Recognition of an Arabidopsis Gnk2-homologous domain by an antibody Fv

A protein surface that mixes aliphatic side chains with charged and polar groups poses two problems at once. A binder gains by shielding the hydrocarbon from water, but each polar group it covers loses its water too and needs a new partner. The surface in this case belongs to the Gnk2-homologous domain of putative cysteine-rich repeat secretory protein 5 from Arabidopsis thaliana.

The target sequence is: SQMLIDCTQFDNVTRTSSYLSNRDTVLSTLRNRSSIGSYSNATAGLSPNTIYGMFLCRGDLNRTSCSDCVNATTLEIYKSCFYRKSALVISNECIVRYSNVSF

The binder is an antibody Fv, with its heavy chain (HC) and light chain (LC) each numbered sequentially. It starts as: VH: QVQLVQSGAEVKKPGASVKVSCKAFGYTFTSYRIHWVRQAPGQGLEWVGWIRPDDGDTNYAQKFQGRVTMTRDTSISTAYMELSRLRSDDTAVYYCARLDRLLLYFDIWGQGTMVTVSS VL: DIQMTQSPSSVSASVGDRVTIACRASESINLRLNWYQQRPGKAPQLLIYAASWLYSGVPSRFSGSGSGTDFTLTINSLQPEDFATYYCQQFLNNRYTFGGGTKLEIK

Predicted complex (target, then binder):
Amino acid sequence: SQMLIDCTQFDNVTRTSSYLSNRDTVLSTLRNRSSIGSYSNATAGLSPNTIYGMFLCRGDLNRTSCSDCVNATTLEIYKSCFYRKSALVISNECIVRYSNVSF
Amino acid sequence: QVQLVQSGAEVKKPGASVKVSCKAFGYTFTSYRIHWVRQAPGQGLEWVGWIRPDDGDTNYAQKFQGRVTMTRDTSISTAYMELSRLRSDDTAVYYCARLDRLLLYFDIWGQGTMVTVSS
Amino acid sequence: DIQMTQSPSSVSASVGDRVTIACRASESINLRLNWYQQRPGKAPQLLIYAASWLYSGVPSRFSGSGSGTDFTLTINSLQPEDFATYYCQQFLNNRYTFGGGTKLEIK
Repeated sequence: SQMLIDCTQFDNVTRTSSYLSNRDTVLSTLRNRSSIGSYSNATAGLSPNTIYGMFLCRGDLNRTSCSDCVNATTLEIYKSCFYRKSALVISNECIVRYSNVSF
Repeated sequence: QVQLVQSGAEVKKPGASVKVSCKAFGYTFTSYRIHWVRQAPGQGLEWVGWIRPDDGDTNYAQKFQGRVTMTRDTSISTAYMELSRLRSDDTAVYYCARLDRLLLYFDIWGQGTMVTVSS
Repeated sequence: DIQMTQSPSSVSASVGDRVTIACRASESINLRLNWYQQRPGKAPQLLIYAASWLYSGVPSRFSGSGSGTDFTLTINSLQPEDFATYYCQQFLNNRYTFGGGTKLEIK
């Protein structure tokens, strides 16, 4: 599956483990929720290390396909965008995003 | 209400310049790039360029390089496109459009400004 | 800049028909393709972003597919309001190119 990975336009994290831990919490929450619904958002952490995230699956995907897409996408985020403050990844099946700015 | 409102129609002679304005309402002007897209009568859409209002950075289509200048005034949330050395084939409707910074599509368009270049 | 070739340039169809419009990029653009609808005398409106995602409020009879260089827009069961011109648009490397457009006319 083709993925559009857009994280190069965002700043790098300034080496705070709290920020990265909050991101891990958000992405894990999104993965868990993708098995029970086609959309969710999540928030973790306190200012200035708050992380906002979301996933969206196409409405015609079953729960397994949505969960598989969100899992693969969050792995791609770790692979391609590990130190970035924000990332947006889009495929034909799902969208996953995290950011330090609320959306 | 989020919207872009453009200046009114212009009639110009060949060789002149035109400056079209695009005023933003209902959102943080400096957070989104403004693109300019034109359409000659009966023809398709043609990208002219973009400006980033935050820092004034621009990017122009190769066809317009050297003839177009895009500027902005952040105090009045307004973007401008100036096209110089006009010729008859510059006759077109000129649109401004906001680029969504997250998903990279044109979600809000101005109403268009007709620029007619005739002798 | 990347060339976007749209076909057909026009198509005549009836209400209820299924129509497919093609768009080809001169080099791979991954999923960096949007589709717009333009009704006569109006500004374009976004239909589909990132090749296959419907914009909010767009009817489900519209669908997009493709990646790389070859893309399609499909309209199932045409409605009277769908008679308009359709444009694809690429956005690789902060530069933008529209296809030539496809005018959809009532038969």

All structures and binding outcomes described here are computed predictions, and none has been measured. Each variant is made from, and compared with, the best design so far, called the parent. The first parent has no reliably modelled position on the target.

According to the prediction, HC L102S, in CDR-H3, leaves binding essentially unaffected. The replacement exchanges a branched hydrocarbon for a small hydroxyl group, but neither design settles into a trustworthy pose, so there are no contacts to compare. The parent stays.

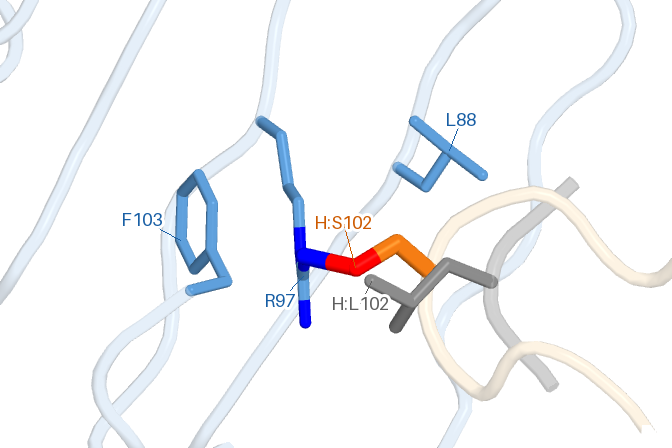
HC L102S near target Leu88, Arg97 and Phe103, with the old side chain in gray, the new one in orange and target residues in blue. Only one of the repeated predictions is pictured each time, with dashes for its possible hydrogen bonds; the description keeps to bonds found in a majority of the models.

HC L103F, at the next position in the loop, is predicted to be an improvement. The complex now has a defined pose, in which HC Phe103 rests against target Leu88, Ile90 and Ile95. These strand residues form an aliphatic patch, which a broad aromatic ring plausibly covers better than leucine can. This variant becomes the parent.

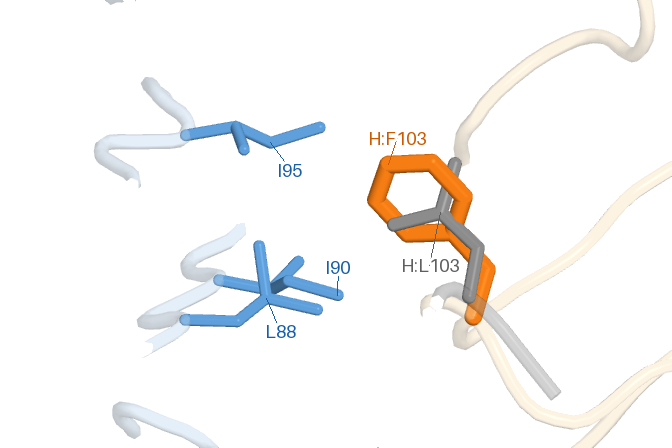
HC L103F with target Leu88, Ile90 and Ile95.

Incorporating HC L102S into this new parent is expected to reduce affinity. HC Leu102 lies against target Leu88 and Arg97, whereas with serine the pose becomes uncertain again. Arginine has a hydrocarbon stem beneath its charge, so both target residues offer nonpolar surface, and the leucine's packing appears to help steady this design. Leucine is retained.

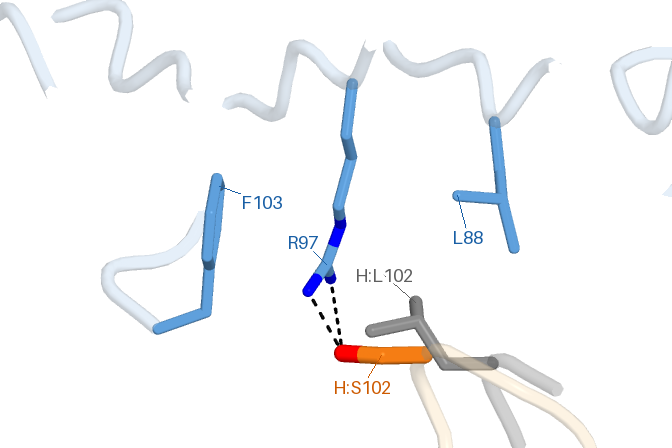
HC L102S with target Leu88, Arg97 and Phe103.

Judged against the parent, the LC L31N variant has a looser predicted hold on the target. In CDR-L1, LC Leu31 meets the target loop residues Gln2 and Ser91; with asparagine, no dependable pose emerges. Although both neighbors are polar, leucine's shape seems to serve better here than an amide that must shed water and find well-aligned partners. The replacement is dropped.

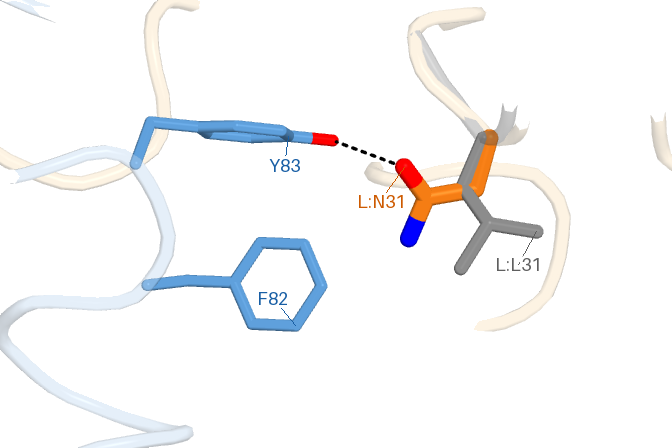
LC L31N, with the parent superimposed on the variant's pose and target Phe82 and Tyr83 drawn.

The HC S31R variant, altered in CDR-H1, is predicted to bind more avidly than the parent. Neither the serine nor the longer, positively charged arginine keeps a steady contact with the target, so the contacts do not explain the gain. The replacement is carried forward.

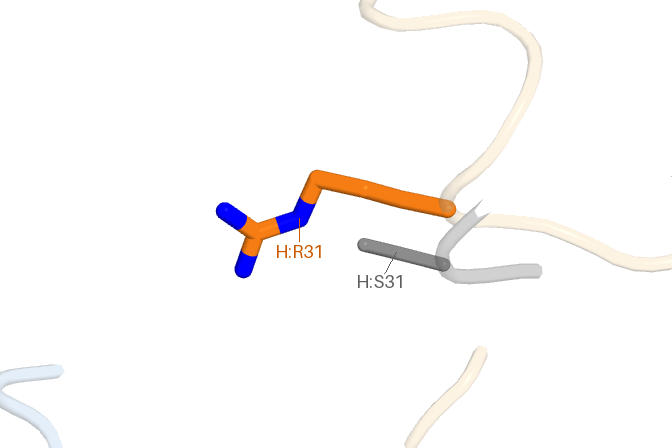
HC S31R, with no target residue close enough to draw.

In the model, HC L102S decreases binding in the parent that now carries HC Arg31. Serine gives up the packing against target Leu88 and Arg97 and forms a hydrogen bond to Arg97. Elsewhere, HC Arg31 gains a hydrogen bond to the backbone of target Ser102, and LC Leu31 exchanges its contact with target Ser91 for one with Leu4. The new bonds apparently fail to repay the lost packing, perhaps because water already satisfies these polar groups. The parent is unchanged.

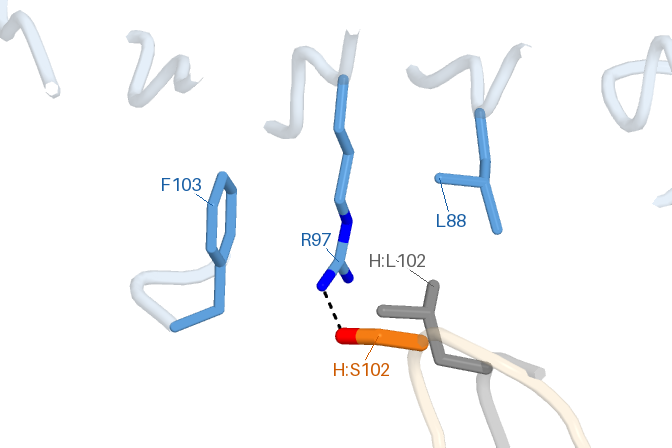
HC L102S beside target Leu88, Arg97 and Phe103.

HC R33Y, in CDR-H1, is predicted to be a severe setback. HC Arg33 has no persistent target contact, yet substituting a neutral aromatic ring leaves the complex without a reliable pose. The arginine may support the conformation of the binding loops, though the contacts offer no direct explanation. It stays in place.

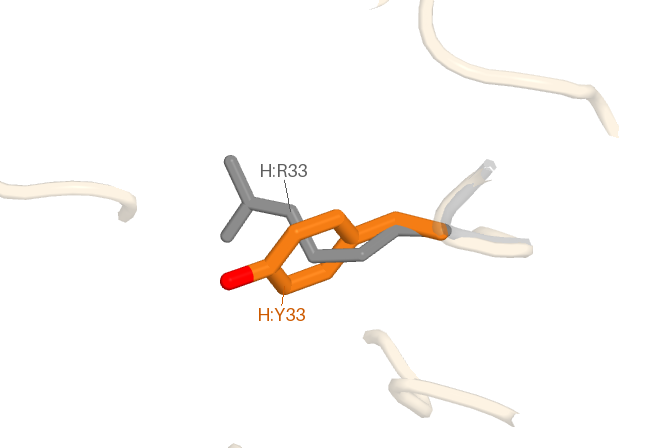
HC R33Y, with the parent superimposed on the variant's pose and no target residue near enough to show.

Incorporating HC L99F + HC L102S + HC F106L + LC N30D is expected to boost affinity greatly. HC positions 99 and 106, in CDR-H3, make no steady target contact before or after. HC Ser102 again trades packing on target Leu88 and Arg97 for a hydrogen bond to Arg97. In CDR-L1, LC Asn30 packs against target Gln2 and hydrogen-bonds to the Met3 backbone, while its successor aspartate only grazes Gln2, Met3 and Leu4.

The nonpolar contacts also shift: HC Phe103 leaves target Leu88 and Ile90, and HC Leu104 settles against target Leu4, Asp6 and Leu88. This new cover for Leu88 may be what makes serine acceptable at HC position 102, but no single replacement can be credited with the gain. All four pass into the new parent.

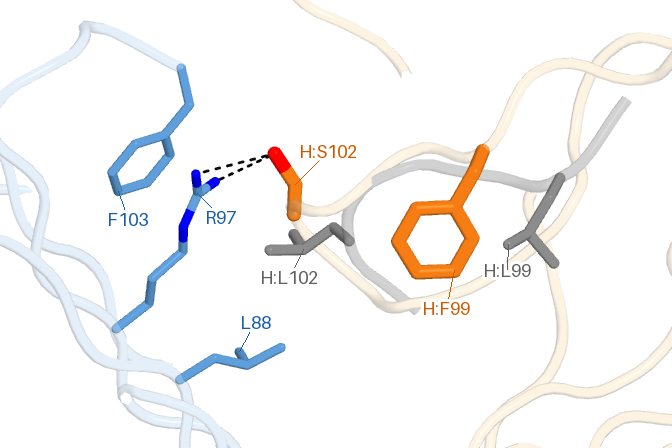
HC L102S + HC L99F, with target Leu88, Arg97 and Phe103.

Compared with that parent, the LC N94L variant has a looser modelled grip. LC Asn94, in CDR-L3, hydrogen-bonds to target Gln9, and leucine can only lean against it. HC Arg101 gains a salt bridge to target Asp6, LC Asp30 a hydrogen bond to target Gln2, and LC Leu31 a contact with target Leu4, while LC Leu31 and LC Ser67 both lose their packing on Gln2. Losing the pairing of two amides is a plausible cost, although the wider rearrangement clouds the cause. Asparagine is kept.

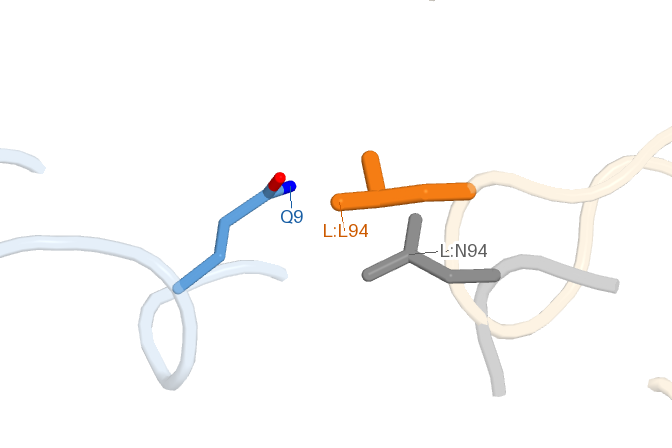
LC N94L with target Gln9.

The HC R101P variant is predicted to bind about as well as the parent. In CDR-H3, HC Arg101 packs against target Phe10 but sits close to the like charge of target Arg97. Proline merely brushes target Asp6 and Thr8. Lost packing and relieved repulsion may roughly cancel, and the parent stays as it is.

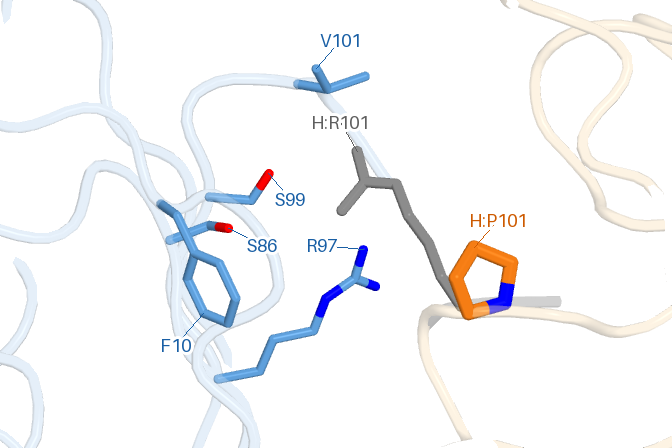
HC R101P with target Phe10, Ser86, Arg97, Ser99 and Val101.

According to the model, HC R31N leaves binding much the same. HC Arg31 makes only glancing contact with target Val101 and Ser102, and asparagine makes none that lasts. Whatever advantage arginine has over serine in the earlier parent, its positive charge seems dispensable in this one. The replacement is not adopted.

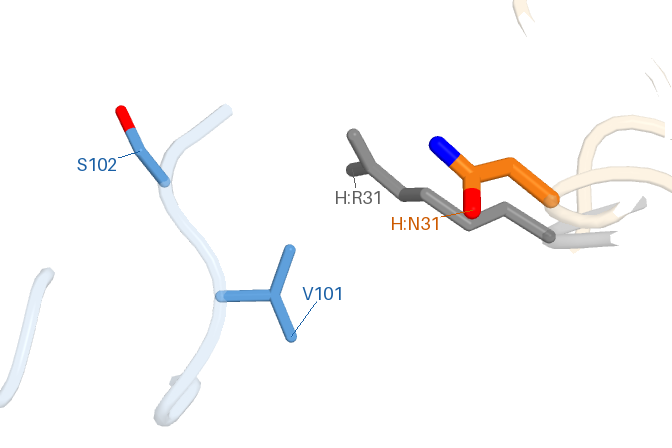
HC R31N with target Val101 and Ser102.

HC D100N is computed to be a slight improvement. It removes a negative charge from CDR-H3 while nearly preserving the side chain's shape. Neither residue steadily touches the target, so any effect is presumably indirect. This variant becomes the parent.

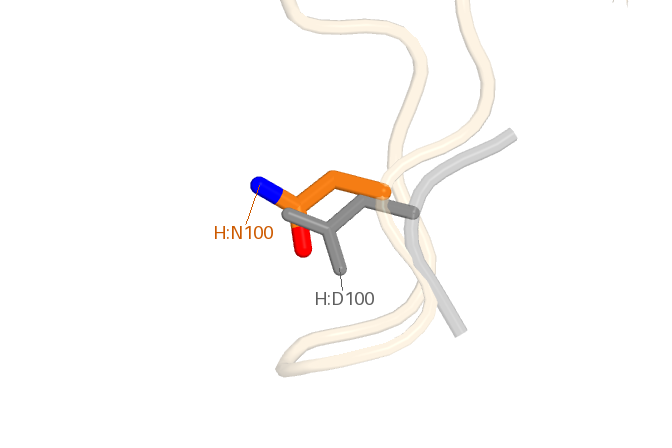
HC D100N, with no target residue within drawing distance.

Incorporating LC A50K, in CDR-L2, is expected to reduce affinity sharply. The methyl group of LC Ala50 sits against target Ile90, and with lysine the Fv can no longer be placed with confidence. A long, charged side chain probably finds neither room nor solvation against this aliphatic surface. Alanine is retained.

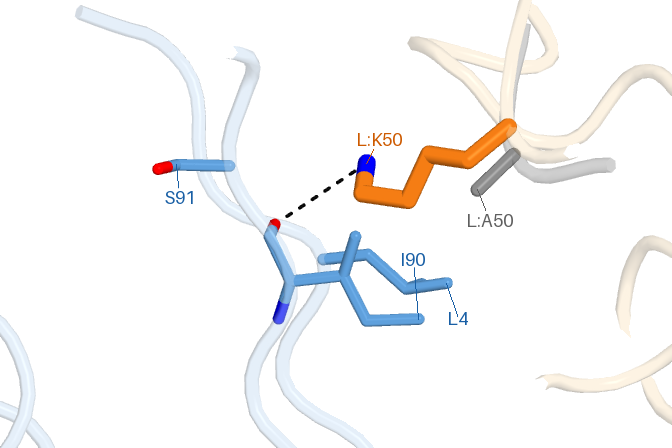
LC A50K with target Leu4, Ile90 and Ser91.

Judged against the parent, the HC P53I + HC D57K + HC R101P + LC F91H variant has a slightly firmer predicted hold. HC positions 53 and 57, in CDR-H2, lack steady target contacts in both designs. In this parent, HC Arg101 forms a salt bridge with target Asp6 and packs against Phe10, whereas proline only skims Asp6. In CDR-L3, the packing of LC Phe91 on target Leu4 dwindles to a light touch with histidine, and in CDR-H3, HC Phe103 loses target Ile95. These thinner contacts do not account for the small gain, which cannot be assigned to any one replacement. All four are carried forward.

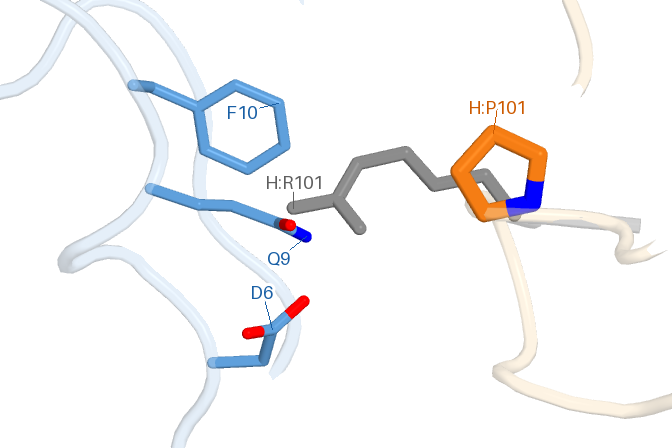
HC R101P with target Asp6, Gln9 and Phe10.

The LC W53K variant is predicted to bind far less avidly than the parent. LC Trp53, in CDR-L2, lies against target Leu56, Arg58, Ile90, Glu93, Cys94 and Ile95, and hydrogen-bonds to the backbone of Ser91. With lysine, no credible pose remains. An indole combines a wide, rigid face with a hydrogen-bond donor; a flexible lysine is unlikely to reproduce that fit, even with an acidic residue nearby. Tryptophan stays.

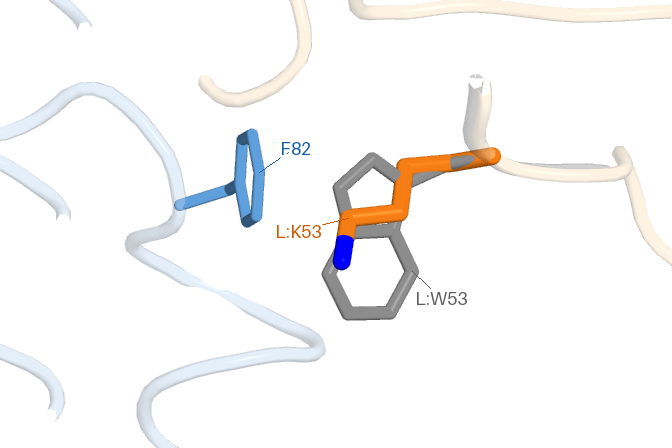
LC W53K, with the parent superimposed on the variant's pose and target Phe82 drawn.

The best design overall carries HC S31R + P53I + D57K + L99F + D100N + R101P + L102S + L103F + F106L and LC N30D + F91H. It has a confidently modelled interface and is predicted to bind far better than the starting Fv.

Its sequence is: VH: QVQLVQSGAEVKKPGASVKVSCKAFGYTFTRYRIHWVRQAPGQGLEWVGWIRIDDGKTNYAQKFQGRVTMTRDTSISTAYMELSRLRSDDTAVYYCARFNPSFLYLDIWGQGTMVTVSS VL: DIQMTQSPSSVSASVGDRVTIACRASESIDLRLNWYQQRPGKAPQLLIYAASWLYSGVPSRFSGSGSGTDFTLTINSLQPEDFATYYCQQHLNNRYTFGGGTKLEIK

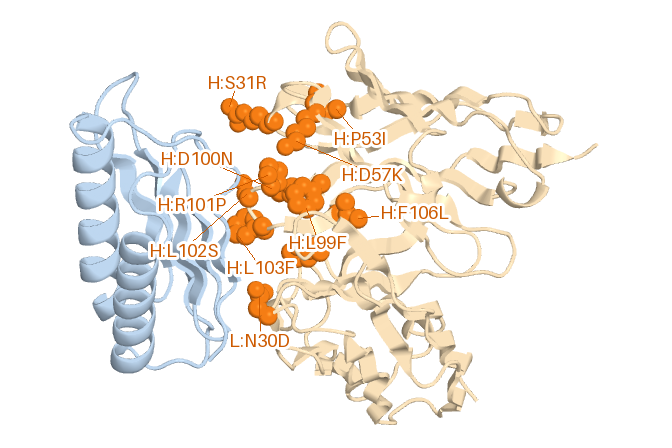
The whole final complex, with the target in pale blue, the binder in pale orange and side chains that differ from the start as orange spheres.

The predictions favor a binder that covers this target's aliphatic strand residues with fitted nonpolar groups and offers hydrogen bonds around them. CDR-L2 is central, with a large aromatic at LC Trp53, a small side chain at LC Ala50 against target Ile90, and LC Ser52 hydrogen-bonding to target Arg58 and Asn92. Nonpolar LC Leu31 covers target Gln2, Met3 and Ser91, with framework LC Ser67 also touching Gln2, while LC Arg32 lies on target Leu4 and bonds to the Ile5 backbone. From CDR-H3, HC Leu104 covers target Leu4, Asp6 and Leu88, and HC Ser102 bonds to target Arg97. That serine is favored only as part of a combined change, and HC Phe103, helpful early, later loses its original contacts, so the needs of this loop depend on its context.

The predictions disfavor lysine at LC positions 50 and 53, asparagine at LC position 31, leucine in place of the hydrogen-bonding LC Asn94, and a lone change to serine where HC Leu102 still packs on the target. They also disfavor tyrosine in place of HC Arg33, which suggests that a residue with no steady target contact is not necessarily free to change.